User: The target is 2-amino-4-hydroxy-6-hydroxymethyldihydropteridine diphosphokinase from Actinomycetes: MTAQIVPVLFAFGANLGDRGETIRSAQRELAEAPGIRGFAASSLRETIALTESGPDPDAPRYLNGVAAAQTSLSPHELLDLMQRIEGEHGRVRDARWGDRTLDIDLILYGGRAIHDERLVVPHPRAHERDFVLSPWLDLDPDAVLMGHGRVAVLLSRLGDTTRPFEEHADAQD
The starting design is a 66-residue minibinder: KVYEKFKKLLTPKEYKEFLEFVDKKLKRLFSISLEEYLKSITSEKSDNFLYFEYLYQQFKEKKAAQ

Computed backbone of the complex, before any changes:
Amino acid sequence: MTAQIVPVLFAFGANLGDRGETIRSAQRELAEAPGIRGFAASSLRETIALTESGPDPDAPRYLNGVAAAQTSLSPHELLDLMQRIEGEHGRVRDARWGDRTLDIDLILYGGRAIHDERLVVPHPRAHERDFVLSPWLDLDPDAVLMGHGRVAVLLSRLGDTTRPFEEHADAQD
Amino acid sequence: KVYEKFKKLLTPKEYKEFLEFVDKKLKRLFSISLEEYLKSITSEKSDNFLYFEYLYQQFKEKKAAQ
Repeated sequence: MTAQIVPVLFAFGANLGDRGETIRSAQRELAEAPGIRGFAASSLRETIALTESGPDPDAPRYLNGVAAAQTSLSPHELLDLMQRIEGEHGRVRDARWGDRTLDIDLILYGGRAIHDERLVVPHPRAHERDFVLSPWLDLDPDAVLMGHGRVAVLLSRLGDTTRPFEEHADAQD
Repeated sequence: KVYEKFKKLLTPKEYKEFLEFVDKKLKRLFSISLEEYLKSITSEKSDNFLYFEYLYQQFKEKKAAQ
């Protein structure tokens, strides 16, 4: 029997510890979770941390990426999975800085706009975040953000402050 | 078939182009063929149909920008 499989897009951010490994570990957990299939990740981009007072070049820099997958999980089941993985990697209370190490956001859940107490899809600020839009374009040049239009146009207007992050290239030789 | 809703809204050439657009996106991003995806669409209320409808909108916007 063919079950309904829903296309989804995740956004990832990490700014503490081994940021690349944190993101890839989270992506492996998602890819292997029951109800997740066909996982495809973007390359990572490095960004300046955004604080309450704006960009802060002295704060630890983020690595950001996106990934596409298929899911048979409901939106709230998927959110529960995402939050569990975040908890395994983030919220280190005994760290000197008290910072989270991993953020996972849901950018797309099929063609469905979701707005409830626990979950807003697309993420309400995705259209303002070059660190979401830029890796999304790396993965899908024709990406469209529901309610906001073509990602290429959004990024062009916003400006792209991200830089490619080389995680594996110099190990090949 | 539910997914043929858009066939009436496009010329035969445009409909072929739309399906090629969908097929390319599904294979690149989700590792699923167009055939498998279309089989999964069982009603206009399914999340897969809503995504297909979203892809139709993307296709239209891409064509309008040319």
How does it sit on the target?

Reply: Mainly through its second and fourth helices. On the second, Lys25 and Arg28 form salt bridges with target Asp140, while Leu29 and Phe30 rest against target Leu139 and Pro7, respectively. On the fourth, Tyr51 and Tyr54 meet target Leu108, and Lys62 pairs with target Asp142. All structures and binding effects here are computed; none of these binders has been made or assayed.

User: What does the binder mutation Tyr51Trp do?

Reply: It is predicted to weaken binding. The tyrosine lies against target Pro7, Leu108 and Gly110, and with tryptophan no reliable pose emerges. The larger ring may fit that space poorly. The starting design remains the template, the base for the next mutation.

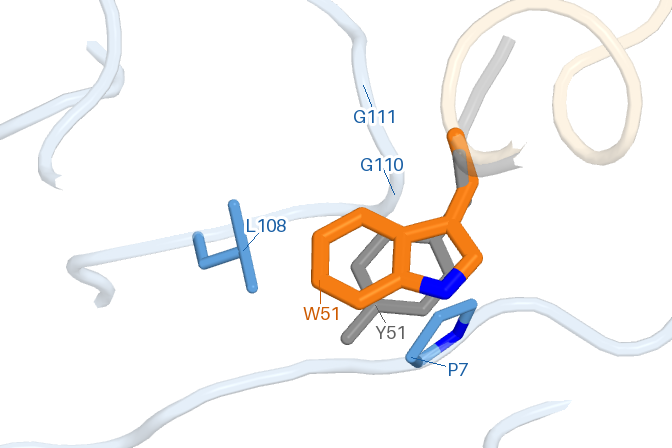
Tyr51Trp near target Pro7, Leu108 and Gly110, with the old side chain gray, the new orange and target residues blue. Each close-up shows one of several predicted models, with close polar atoms joined by dashes; the description keeps to bonds found in a majority of the models.

User: And Tyr37Gln, in the third helix?

Reply: Predicted binding is about the same, so the template stays. The ring's contact with target Pro7 goes, as does binder Phe30's backbone hydrogen bond to target Gln70. New salt bridges, from binder Lys25 and Asp47 to target Asp142 and Arg112, may compensate.

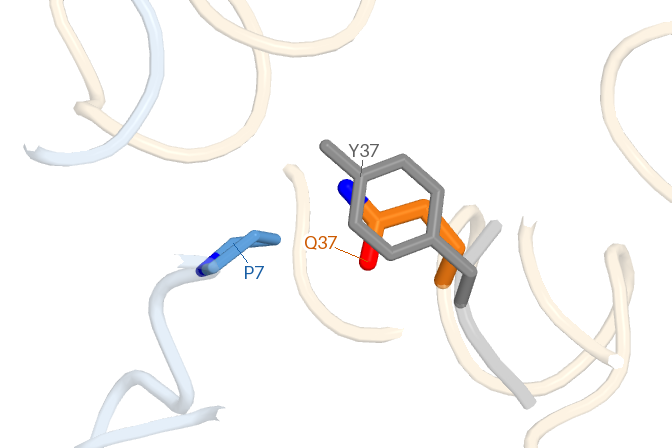
Tyr37Gln beside target Pro7.

User: What about Tyr51Ser?

Reply: This variant is predicted to bind far more weakly and cannot be placed with confidence. Serine keeps a hydroxyl but probably cannot cover target Pro7 and Leu108 as the ring does.

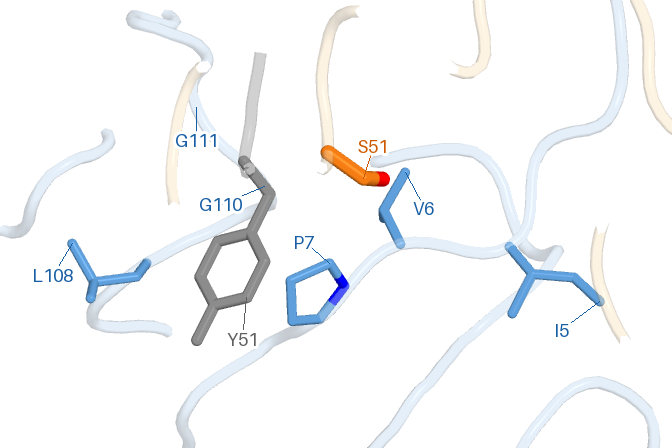
Tyr51Ser with target Pro7, Leu108 and their neighbors.

User: And Tyr51Gly?

Reply: It is far inferior by the score, with no dependable pose. Glycine leaves no side chain against target Pro7, Leu108 and Gly110, and may also loosen the binder's helix.

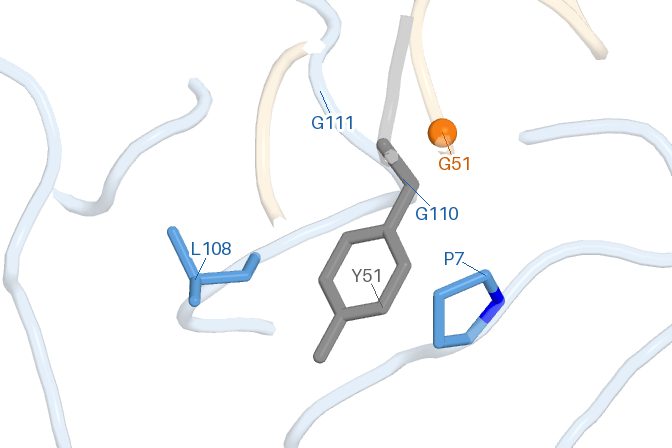
Tyr51Gly facing target Pro7, Leu108 and Gly110.

User: How does Glu61Leu, in the fourth helix, fare?

Reply: It is predicted to bind much more tightly and becomes the template. Glutamate only grazes target Val144 and Arg150, whereas leucine settles against both. A nonpolar side chain plausibly suits the valine and the arginine's hydrocarbon stem. The gain comes although binder Ile32, Tyr37 and Asn48 lose contacts.

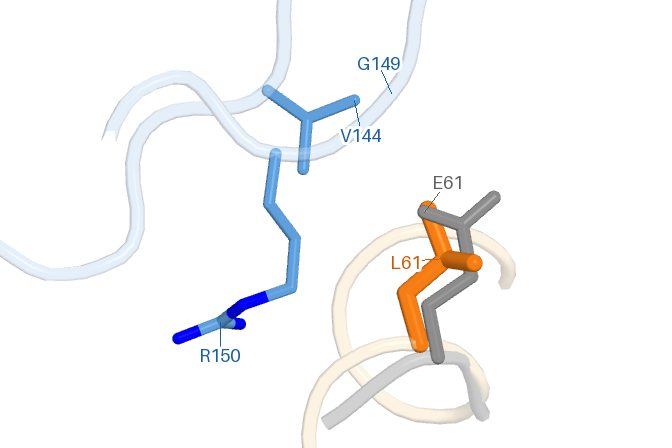
Glu61Leu beside target Val144, Gly149 and Arg150.

User: What happens with Tyr51Asn?

Reply: The mutation is predicted to weaken binding greatly. The template's tyrosine touches target Pro7 and Gly110, while the variant has no trustworthy placement. A short polar amide seems a poor substitute for a broad ring.

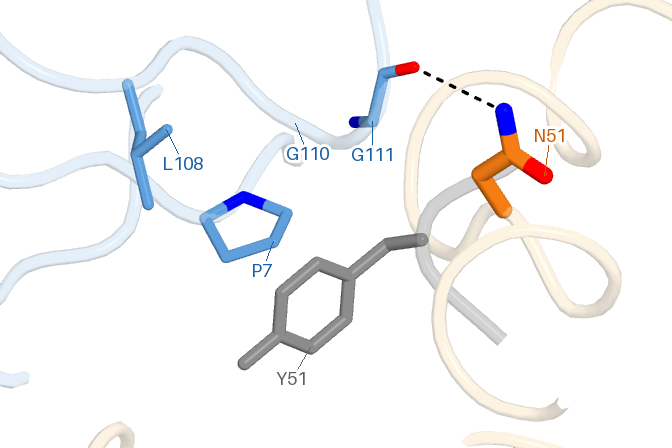
Tyr51Asn near target Pro7, Leu108 and Gly110.

User: And Lys25Ile?

Reply: This variant is far inferior by the score, and its pose is uncertain. Lysine lies along target Asp140 and pairs with its charge. Isoleucine cannot form that salt bridge, which likely accounts for the loss.

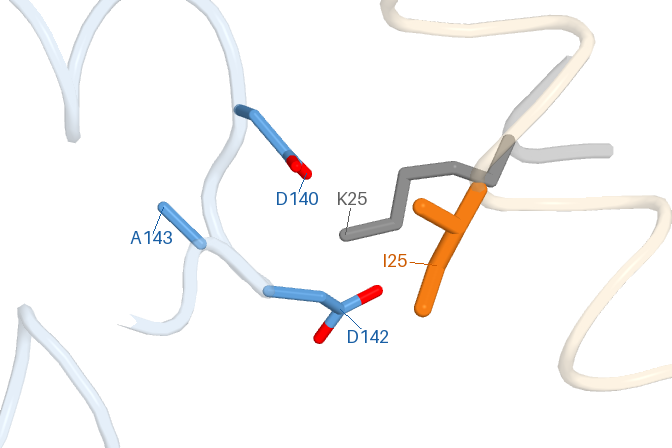
Lys25Ile with target Asp140, Asp142 and Ala143.

User: What does Gln58Ser do in the fourth helix?

Reply: It is predicted to strengthen binding and joins Glu61Leu in the template. Both glutamine and serine contact target Val144. Elsewhere, binder Lys25 gains a hydrogen bond to the backbone of target Asp142, and binder Tyr51 regains target Leu108. Perhaps the smaller side chain lets the helices seat better.

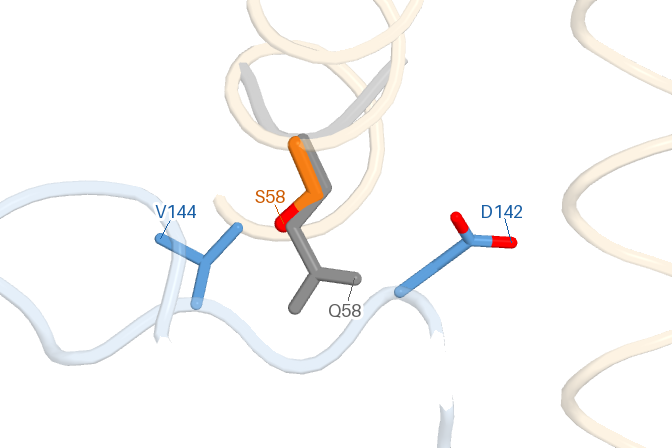
Gln58Ser beside target Asp142 and Val144.

User: What about Lys13Glu, in the second helix?

Reply: It is about level by the score and is not kept. Neither residue makes lasting contact with the target, which may be why reversing the charge matters little.

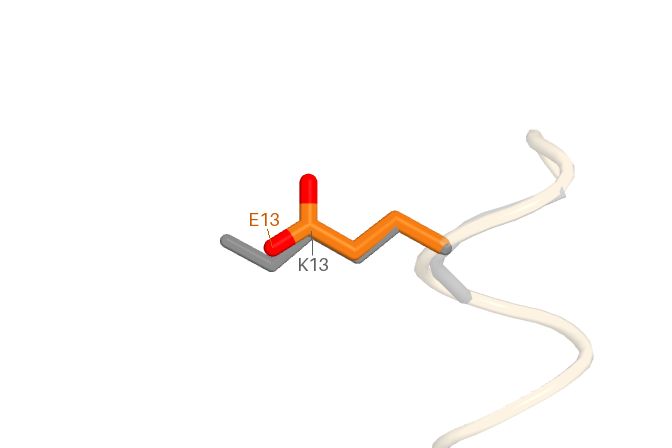
Lys13Glu, with no target residue close enough to draw.

User: And Val2Pro, in the first helix?

Reply: Predicted binding is essentially unchanged, and the template stays. Neither side chain engages the target, and proline is often tolerated at the start of a helix.

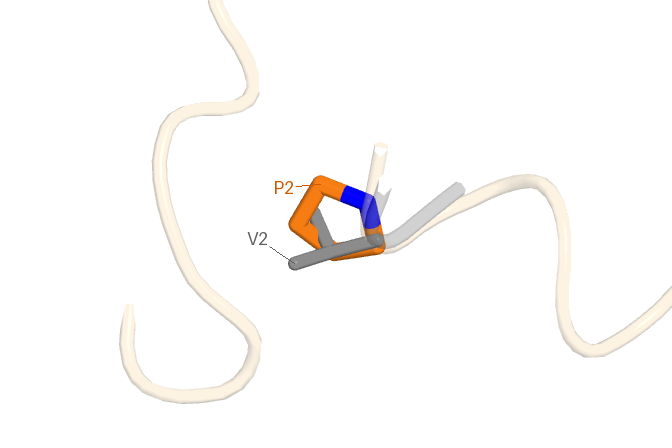
Val2Pro, with no target residue in drawing range.

User: How does Leu29Arg fare?

Reply: It is predicted to bind far more weakly. Leucine nestles against target Ala68, Leu139 and Asp140; arginine makes only a backbone hydrogen bond to target Gln70. Binder Lys25, Phe30 and Tyr51 also lose contacts, suggesting that a long charged group on this largely nonpolar patch disturbs the wider interface.

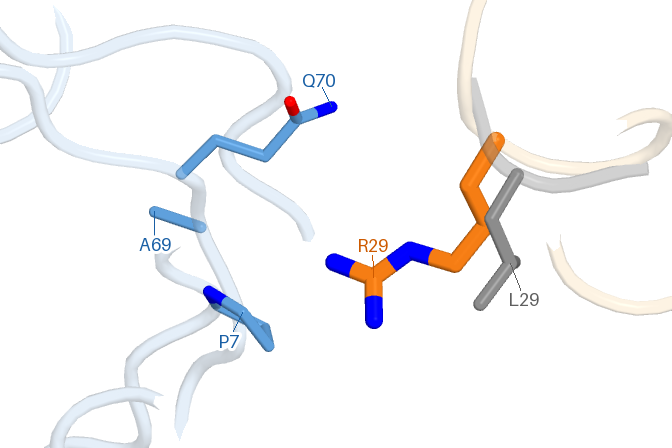
Leu29Arg near target Pro7, Ala69 and Gln70, with the old binder laid onto the new pose.

User: What about Thr42His?

Reply: It makes no appreciable difference by the score and is not carried forward. This binder loop position has no stable hold on the target with either residue.

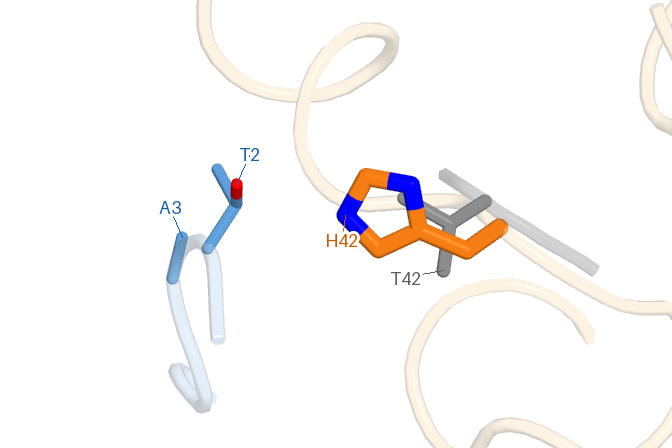
Thr42His with target Thr2 and Ala3.

User: And Ile32Thr, also in a loop?

Reply: The variant is predicted to bind about as tightly as the template, which stays. Both residues merely brush target Gln70. Binder Asn48 recovers a hydrogen bond to the backbone of target Ile5, without evident benefit.

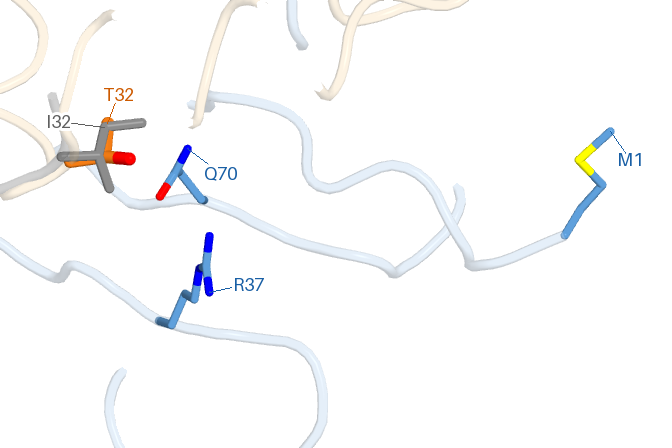
Ile32Thr near target Met1, Arg37 and Gln70.

User: What does Leu29Met do?

Reply: It is predicted to weaken binding. Methionine still touches target Asp140 but gives up target Ala68 and Leu139, and binder Tyr51 loses target Leu108. New contacts from binder Ile32 and Asn48 to target Ile5 apparently fall short of compensating. Leucine's branched shape seems to matter along with its nonpolar character.

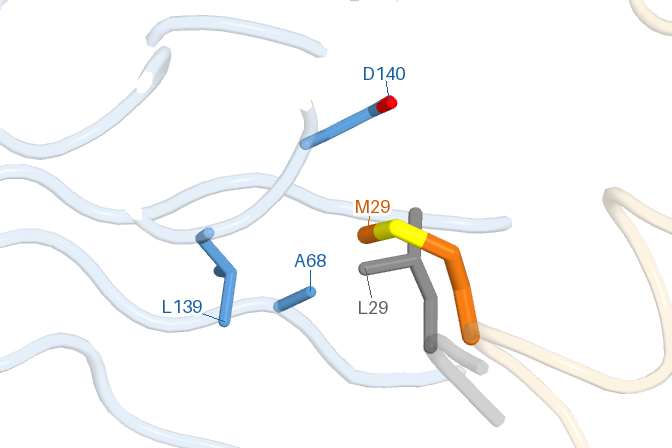
Leu29Met beside target Ala68, Leu139 and Asp140.

User: And Tyr51Glu?

Reply: This variant is predicted to bind much more weakly, and no reliable pose is found. It trades the ring lying on target Pro7, Leu108 and Gly110 for a charge that is probably costly to bury there.

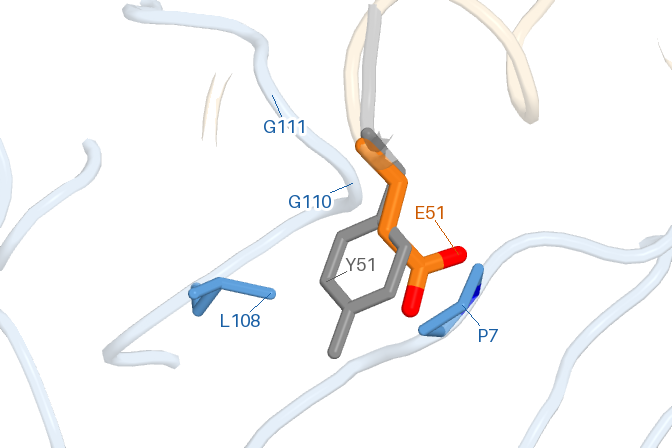
Tyr51Glu near target Pro7, Leu108 and Gly110, with the variant laid onto the earlier design's pose.

User: What happens with Phe30Glu?

Reply: It is inferior by the score. Phenylalanine covers target Pro7, Ala68, Ala69 and Gln70, whereas glutamate makes a backbone hydrogen bond to target Arg37. The binder shifts: its Phe21 and Lys25 lose contacts with target Asp142, and its Leu29 exchanges target Leu139 for Gln70. The ring probably helps hold the second helix in place.

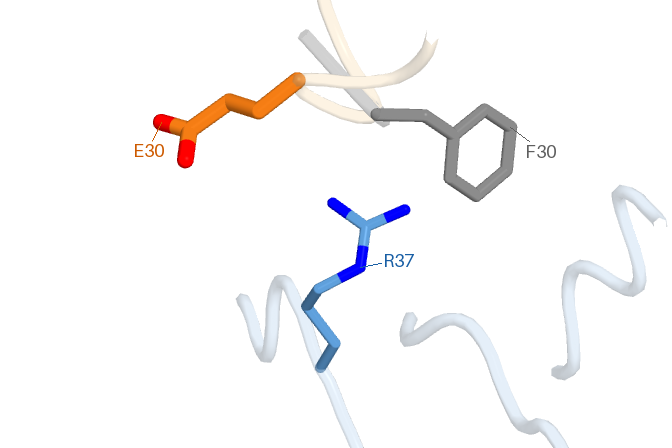
Phe30Glu near target Arg37, with the old binder laid onto the new pose.

User: Which design is best overall?

Reply: The one carrying Glu61Leu and Gln58Ser: KVYEKFKKLLTPKEYKEFLEFVDKKLKRLFSISLEEYLKSITSEKSDNFLYFEYLYQSFKLKKAAQ
It is predicted to bind far more tightly than the starting design, and its interface is modelled with confidence.

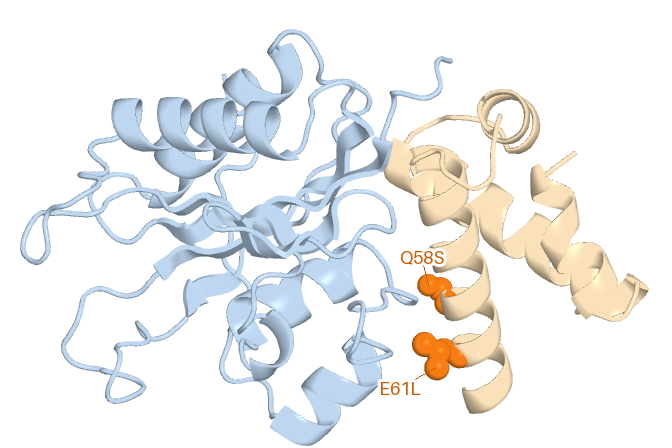
The final complex, with the target pale blue, the binder pale orange, and binder Ser58 and Leu61 as orange spheres.

User: What does this target want from a binder?

Reply: The predictions favor well-fitted nonpolar side chains flanked by positive charges. On the binder's second helix, that means branched Leu29 against target Ala68 and Leu139, aromatic Phe30 over target Pro7, and Lys25 paired with target Asp140. On the fourth, they favor Tyr51 against target Pro7, Leu108 and Gly110, small Ser58 beside target Val144, and nonpolar Leu61 on target Val144 and Arg150. Binder Tyr54 also hydrogen-bonds to the backbone of target Val144, and binder Asp47 and Lys62 pair with target Arg112 and Asp142, though no variant tests these positions.

The predictions argue against charges at binder positions 29 and 30, methionine at 29 and isoleucine at 25. They also disfavor every replacement tried for Tyr51, whether larger, smaller or charged. The mutations at binder positions 2, 13, 32, 37 and 42, at the rim of the interface or beyond it, leave predicted binding about the same.